# Nanobody recognition of a plant cystatin domain

The target is a cystatin domain-containing protein from a flowering plant (Magnoliopsida): MAFSASFSRSFSLLVIFSFLSLRFSSALRPGGRSAIPNVKSNTEVQDLGKFCVEKYNQVHDSRLVFSEVVQGERQVVSGMKYYLLIEAKDGDVLKKFDAVVVVQAWRHSKQMLSFSPSTD

The starting binder is a 117-residue nanobody: QVQLQESGGGLVQPGGSLRLSCAASGSIFSSSFVGWYRQAPGKQREPVAISITESILYYAEPVKGRFTISRDNAQNKVYLQMNSLKPEDTAVYYCWLYNYRTGRSSWGQGTQVTVSS

Predicted starting complex, target first:
Amino acid sequence: MAFSASFSRSFSLLVIFSFLSLRFSSALRPGGRSAIPNVKSNTEVQDLGKFCVEKYNQVHDSRLVFSEVVQGERQVVSGMKYYLLIEAKDGDVLKKFDAVVVVQAWRHSKQMLSFSPSTD
Amino acid sequence: QVQLQESGGGLVQPGGSLRLSCAASGSIFSSSFVGWYRQAPGKQREPVAISITESILYYAEPVKGRFTISRDNAQNKVYLQMNSLKPEDTAVYYCWLYNYRTGRSSWGQGTQVTVSS
């Protein structure tokens, strides 16, 4: 009987603290995610999409053929974090993939964080 | 076109300090990474310290704990405080601005820093 009441209070405090931590973190972070304008004609973003497909093929011994980045968002973090929607061919079938990649321009560093089939 | 002007270089003894300053023309500082590269004789230009935002900073390993970068977005200035200077810090130091909206870099003309007894 005392254990159930104590557990409920502890859970509620954790949720409130997590919510406050998220709000505090958001208020202190540099700008949010913003859409990349003119993605299809942005050569740097298109090259970045190509890099993501090539990196995926290398790691997974795959043969996707990059087509284009169709839309994307970016966010200032410890560099620039890109969230890309990429079209690439798997054989003759055009498919969409979600990729996340961090670029540190001053180091010429690109680190793909994820690459997966898009659910959309 | 962004113009960058460095100042604060000079000759200093080992263990000494210098403060570099870079002023930018225009008002795109808040949409830019800004910072410092250096090029020693016979070496490639390398990043030293980058202000990604006012609070998110990058330092190259050889300068961590000795150099401090800061920026003033309102005045379009970036600073490099260099403490505990060593002879291997001798180089031409270049101010760098990277407009992350356009992907374009701008460079200053450079300022010489010489650390010698």

The site includes target Arg74, Val76 and Met80 on strands, the loop from Val77 to Gly79, and a helical segment from Ala105 to Arg107. Binder Phe33, Tyr37, Pro47, Ile50, Ile52, Tyr58 and Trp96 initially surround target Trp106, while the CDR3 backbone hydrogen-bonds to target Arg74.

Numbering is sequential along each chain and follows no antibody scheme. Each design mutates the parent sequence, meaning the best binder so far. All structures and outcomes are computed predictions, and none has been tested experimentally.

## p.Tyr58Gln

The p.Tyr58Gln mutation is predicted to reduce affinity sharply. Binder Tyr58, in CDR2, lies against target Trp106 and Arg107, and glutamine leaves no reliable model of the complex. The broad aromatic face probably matters here.

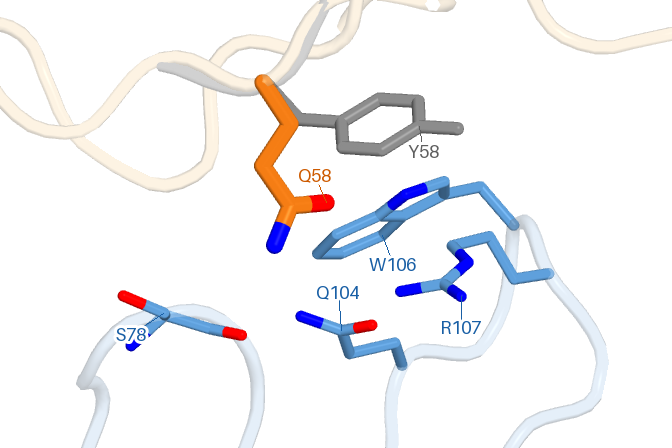
The p.Tyr58Gln variant on the parent pose near target Trp106 and Arg107, with the old side chain gray, the new one orange and target residues blue. The close-ups each come from a single predicted structure, whose polar contacts are dashed; the discussion ignores those that don't recur across predictions.

## p.Trp96Ile

The predicted effect of p.Trp96Ile is much weaker binding. Binder Trp96, in CDR3, contacts target Trp106, whereas the variant cannot be placed with confidence. A smaller, branched hydrophobic group apparently cannot replace the indole.

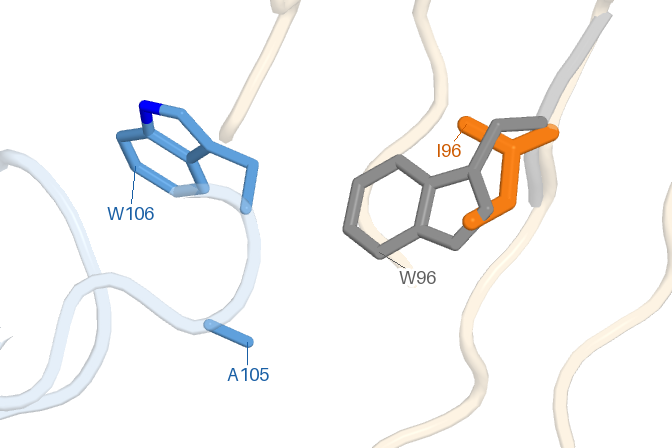
The p.Trp96Ile variant on the parent pose, with target Ala105 and Trp106.

## p.Ser55Arg and p.Arg101Asp

The design combining p.Ser55Arg and p.Arg101Asp performs better than the parent sequence in the model. In CDR2, binder Ser55 has no steady contact, but arginine rests against target Val76 and hydrogen-bonds to its backbone. In CDR3, binder Arg101 meets target Arg74 through its backbone, while aspartate forms a salt bridge with it and a hydrogen bond to target Asn42.

The pose shifts: binder Ile52 moves from target Ser78 and Trp106 to Val76, and binder Leu57 gains contact with target Trp106 as binder Tyr37 loses its packing there. Charge complementarity plausibly helps, although neither mutation is isolated. Both are carried forward.

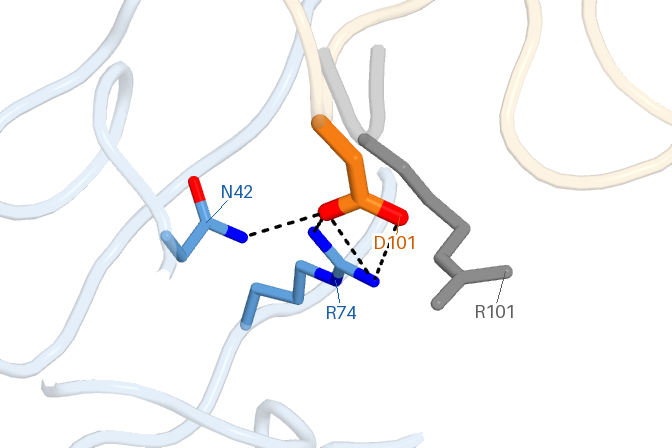
The p.Arg101Asp site with target Asn42 and Arg74, the old binder laid onto the new pose.

## p.Tyr98Phe and p.Gly103Ala

The design with p.Tyr98Phe and p.Gly103Ala is expected to bind more weakly than the parent sequence. In CDR3, phenylalanine keeps the tyrosine's contact with target Ala105, and alanine presses on target Glu44, which glycine only grazes. Binder Asp101 loses its hydrogen bond to target Asn42. The missing hydroxyl, the added methyl or both could be responsible.

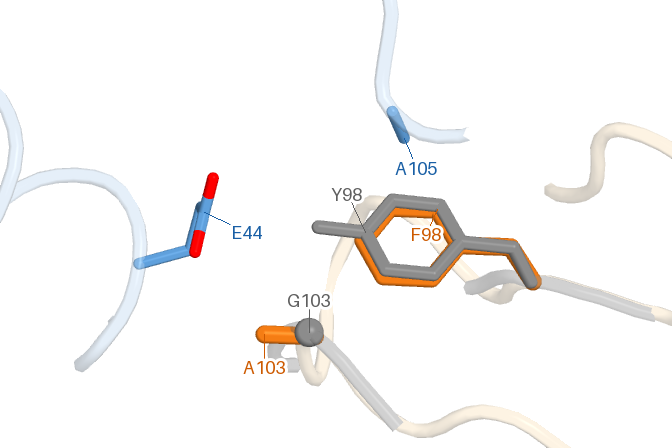
The p.Tyr98Phe and p.Gly103Ala sites with target Glu44 and Ala105, the old binder laid onto the new pose.

## p.Tyr98Glu

As modelled, p.Tyr98Glu makes the nanobody bind far worse. The ring that covers target Ala105 is gone, and no dependable pose remains. A carboxylate may suit neither that nonpolar contact nor nearby target Glu44.

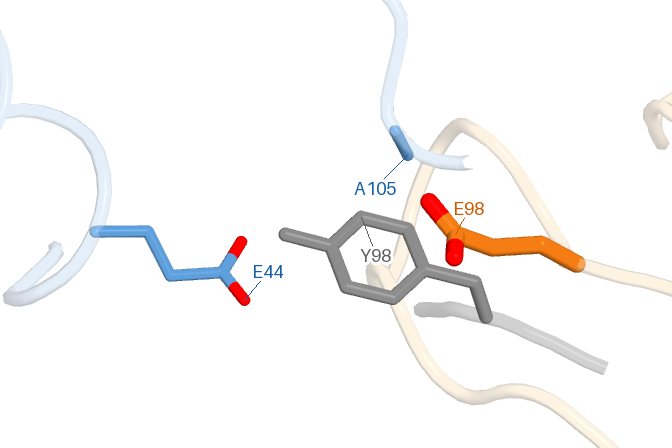
The p.Tyr98Glu site with target Glu44 and Ala105.

## p.Tyr100Ala

The p.Tyr100Ala mutation is computed to reduce affinity. Binder Tyr100, in CDR3, leans on target Arg74 and Met80, while alanine offers only a backbone hydrogen bond to that arginine. In the shifted pose, binder Tyr37 regains packing with target Trp106, but binder Asp101 loses its bond to target Asn42.

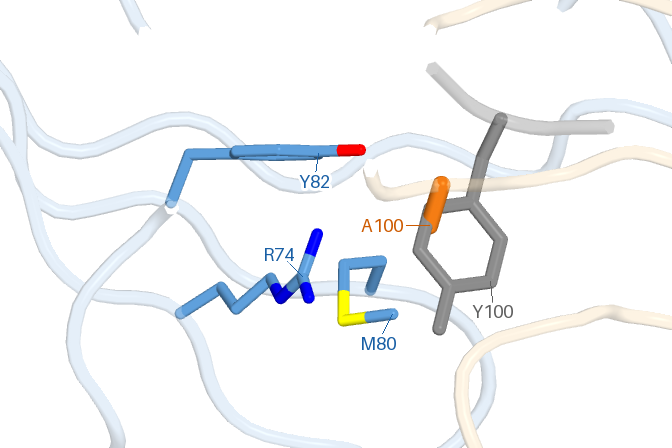
The p.Tyr100Ala site with target Arg74, Met80 and Tyr82.

## p.Tyr100Gln

With p.Tyr100Gln, binding is predicted to become much weaker. No credible complex emerges, suggesting that a flexible polar side chain substitutes poorly for the ring against target Arg74 and Met80.

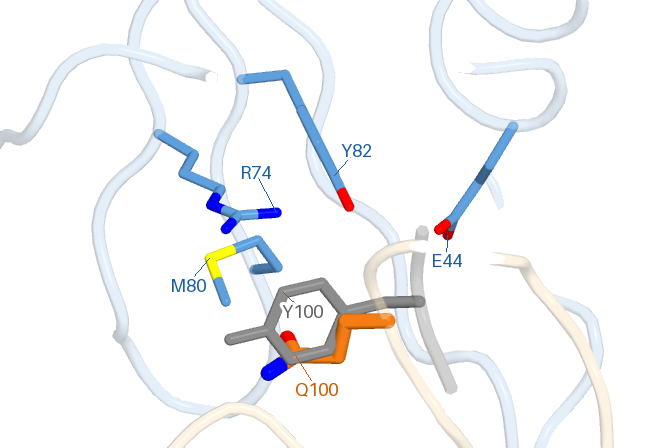
The p.Tyr100Gln site with target Glu44, Arg74, Met80 and Tyr82.

## p.Leu57Lys

Against the target, p.Leu57Lys is predicted to perform worse than the parent sequence. Binder Leu57, in CDR2, touches target Trp106, but lysine finds no steady partner, consistent with a nonpolar preference. The pose shifts, returning binder Ile52 to target Ser78 and Trp106 and breaking the hydrogen bond from binder Arg55 to target Val76.

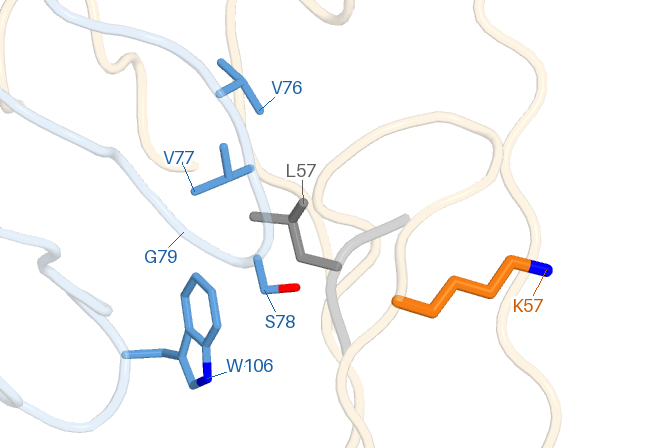
The p.Leu57Lys site with target Val76 to Gly79 and Trp106.

## p.Tyr58Asn and p.Asp101Asn

The design with p.Tyr58Asn and p.Asp101Asn is expected to show weaker binding than the parent sequence. Binder Asn58 still contacts target Trp106 and adds a hydrogen bond to it. Binder Asn101 trades the salt bridge with target Arg74 for a hydrogen bond and releases target Asn42. The pose also shifts, parting binder Leu57 from target Trp106. The costs of losing the ring and the charge cannot be separated.

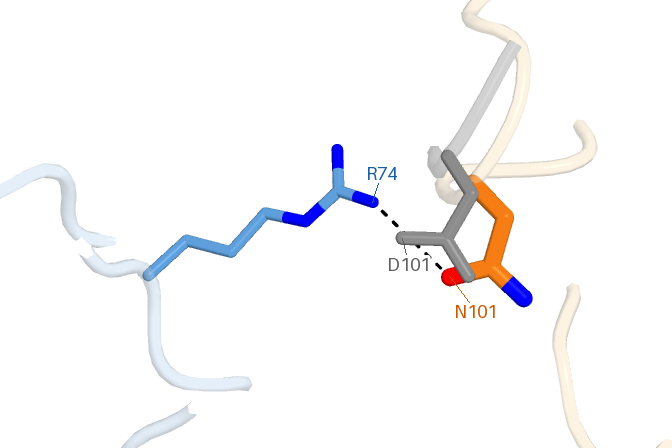
The p.Asp101Asn site with target Arg74, the old binder laid onto the new pose.

## p.Tyr100Gly

As modelled, p.Tyr100Gly makes the nanobody bind far better, and it is carried forward. Glycine gives up the tyrosine's packing against target Arg74 and Met80, and only brushes target Asn42, Glu44, Arg74 and Tyr82. Elsewhere, binder Phe33 gains target Ala105, binder Ile52 gains target Met80, and binder Leu57 gains target Ser78.

Since alanine and glutamine both fare worse than tyrosine, a smaller side chain is not enough. Glycine's backbone freedom, or its lack of a beta carbon, may let the surrounding loops settle more closely.

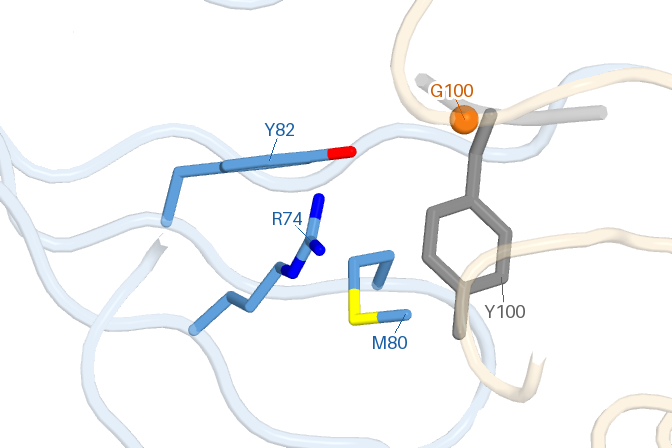
The p.Tyr100Gly site with target Arg74, Met80 and Tyr82.

## p.Gly103Phe

The p.Gly103Phe mutation is predicted to be strongly affinity-reducing. Binder Gly103 just reaches target Glu44, and phenylalanine leaves the pose unresolved. Limited room would fit both this result and the earlier design containing alanine here.

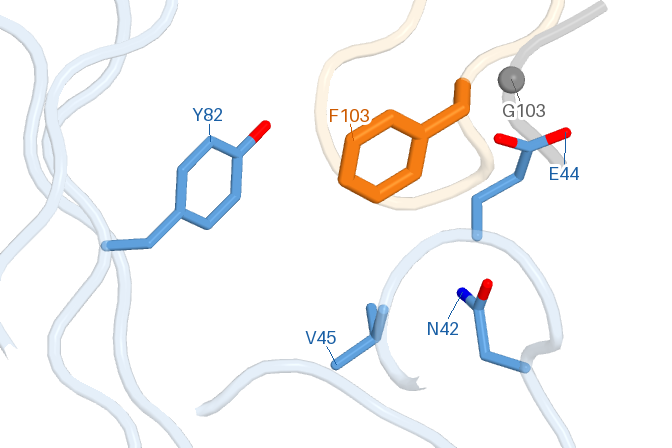
The p.Gly103Phe site with target Asn42, Glu44, Val45 and Tyr82.

## p.Ile52Leu

The predicted effect of p.Ile52Leu is stronger binding, and the mutation joins the parent sequence. Both isomers sit against target Val76 and Met80, so the contacts do not explain the gain. Leucine's branching may fit this hydrophobic patch better.

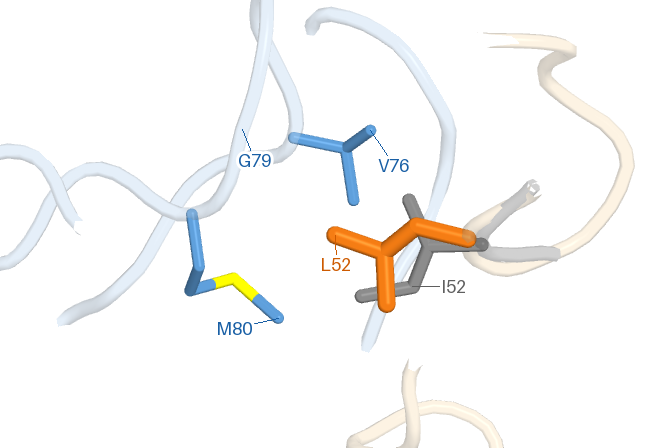
The p.Ile52Leu site with target Val76, Gly79 and Met80.

## p.Trp96Lys and p.Thr102Leu

The design with p.Trp96Lys and p.Thr102Leu performs far worse than the parent sequence in the model, with no trustworthy pose. Binder Trp96 now covers target Ala105 and Trp106, while binder Thr102 skims target Thr43 and Glu44. Placing a charge at the nonpolar contact is a plausible cause, but the leucine may contribute.

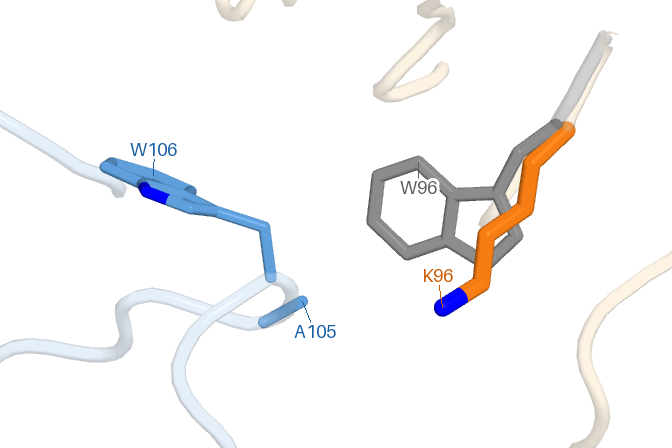
The p.Trp96Lys site on the parent pose, with target Ala105 and Trp106.

## p.Arg55Asn

The p.Arg55Asn variant is expected to bind much more weakly than the parent sequence. Binder Arg55 lies along target Val76, and asparagine yields no convincing complex, perhaps because it lacks arginine's reach and charge.

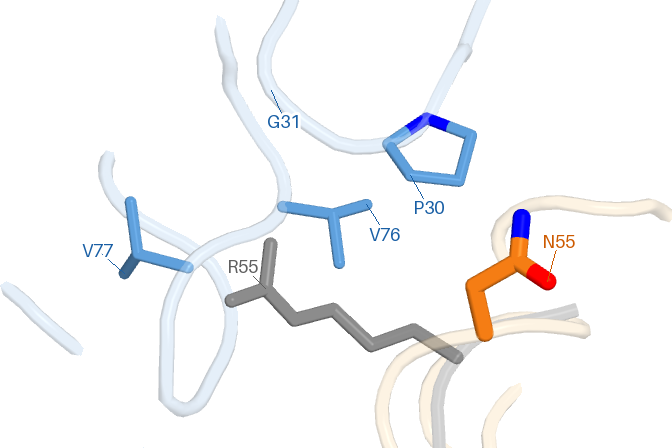
The p.Arg55Asn variant on the parent pose, with target Pro30, Gly31, Val76 and Val77.

## p.Arg55Phe

By prediction, p.Arg55Phe makes the nanobody bind far worse. Although phenylalanine could in principle cover target Val76, the pose becomes uncertain. Nonpolar bulk seems no substitute for a long, flexible cation.

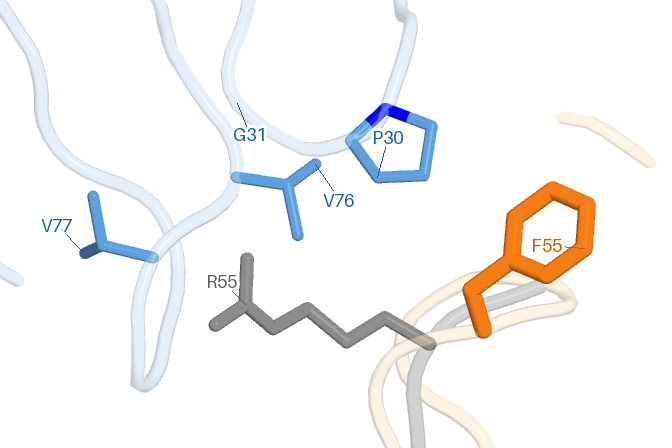
The p.Arg55Phe variant on the parent pose, with target Pro30, Gly31, Val76 and Val77.

## p.Tyr58Lys

The p.Tyr58Lys mutation greatly lowers the computed affinity. It removes a ring from beside target Trp106 and leaves no reliable pose. Together with the glutamine and asparagine designs, this suggests an aromatic preference.

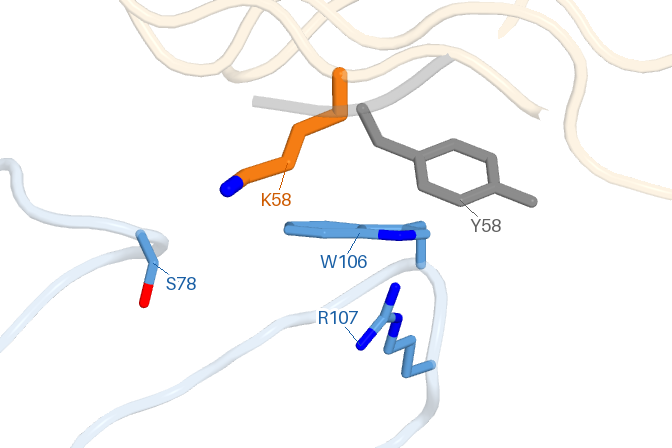
The p.Tyr58Lys variant on the parent pose, with target Ser78, Trp106 and Arg107.

## p.Ser30Tyr and p.Leu52Lys

The computed effect of p.Ser30Tyr with p.Leu52Lys is much weaker binding, with no well-defined complex. Binder Ser30, in CDR1, scarcely reaches target Met80, whereas binder Leu52 nestles against target Val76 and Met80. Lysine probably suits that patch poorly, though its effect is not isolated.

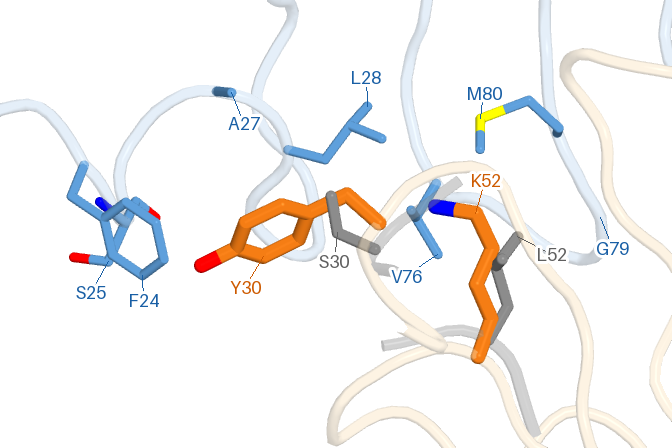
The p.Ser30Tyr and p.Leu52Lys variant on the parent pose, with target residues including Leu28, Val76 and Met80.

## p.Ser30Asp and p.Leu52Phe

The design with p.Ser30Asp and p.Leu52Phe is predicted to perform far worse than the parent sequence, and its placement is unreliable. The ring may crowd target Val76 and Met80 where leucine fits, or the carboxylate may be unwelcome near that methionine.

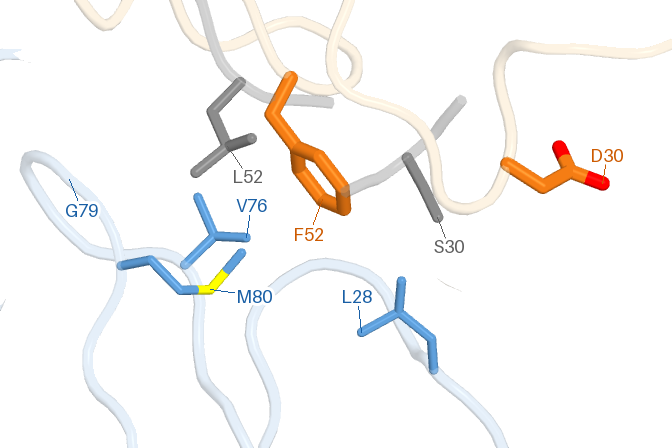
The p.Ser30Asp and p.Leu52Phe sites with target Leu28, Val76, Gly79 and Met80.

## p.Asp101Arg

The p.Asp101Arg reversion is expected to show weaker binding than the parent sequence, by a wide margin. Backbone-to-backbone hydrogen bonds with target Thr43 and Glu44 persist, but the contacts with target Asn42 and the salt bridge to target Arg74 disappear. This single mutation supports a role for the carboxylate, and like-charge repulsion may add to the loss.

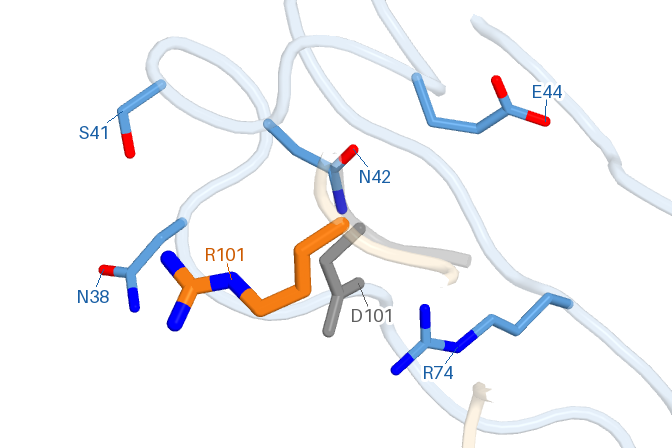
The p.Asp101Arg site with target Asn42, Glu44 and Arg74.

## The resulting binder

The best design carries p.Ile52Leu, p.Ser55Arg, p.Tyr100Gly and p.Arg101Asp. Its complex is modelled with confidence, and it is predicted to bind far better than the starting nanobody.

Its sequence is: QVQLQESGGGLVQPGGSLRLSCAASGSIFSSSFVGWYRQAPGKQREPVAISLTERILYYAEPVKGRFTISRDNAQNKVYLQMNSLKPEDTAVYYCWLYNGDTGRSSWGQGTQVTVSS

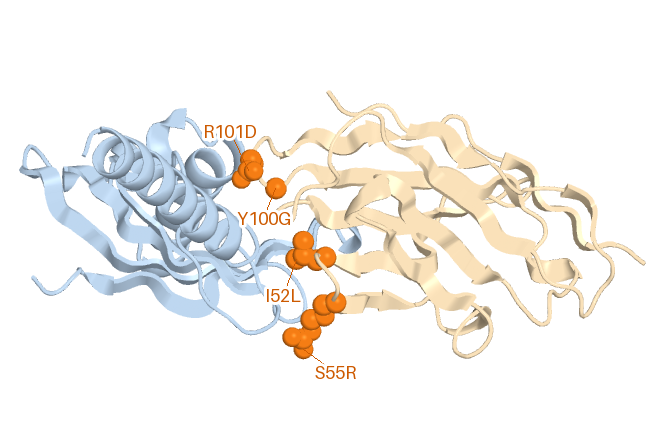
The whole final complex, with the target pale blue, the binder pale orange and the mutated side chains as orange spheres.

## What the target asks of a binder

The predictions favor an aromatic and aliphatic enclosure for target Trp106, built from binder Phe33, Pro47, Ile50, Leu57, Tyr58 and Trp96. Alongside it, binder Tyr98 covers target Ala105 and hydrogen-bonds to target Glu44. They also favor leucine at binder position 52 against target Val76 and Met80, with arginine at position 55 along the same valine. In CDR3, they favor aspartate at position 101, facing target Arg74 and Asn42, and glycines at positions 100 and 103.

They disfavor replacing the rings at binder positions 58, 96 and 98, putting lysine at the nonpolar contacts, exchanging Arg55 for asparagine or phenylalanine, adding bulk at position 103, and placing a positive charge at position 101.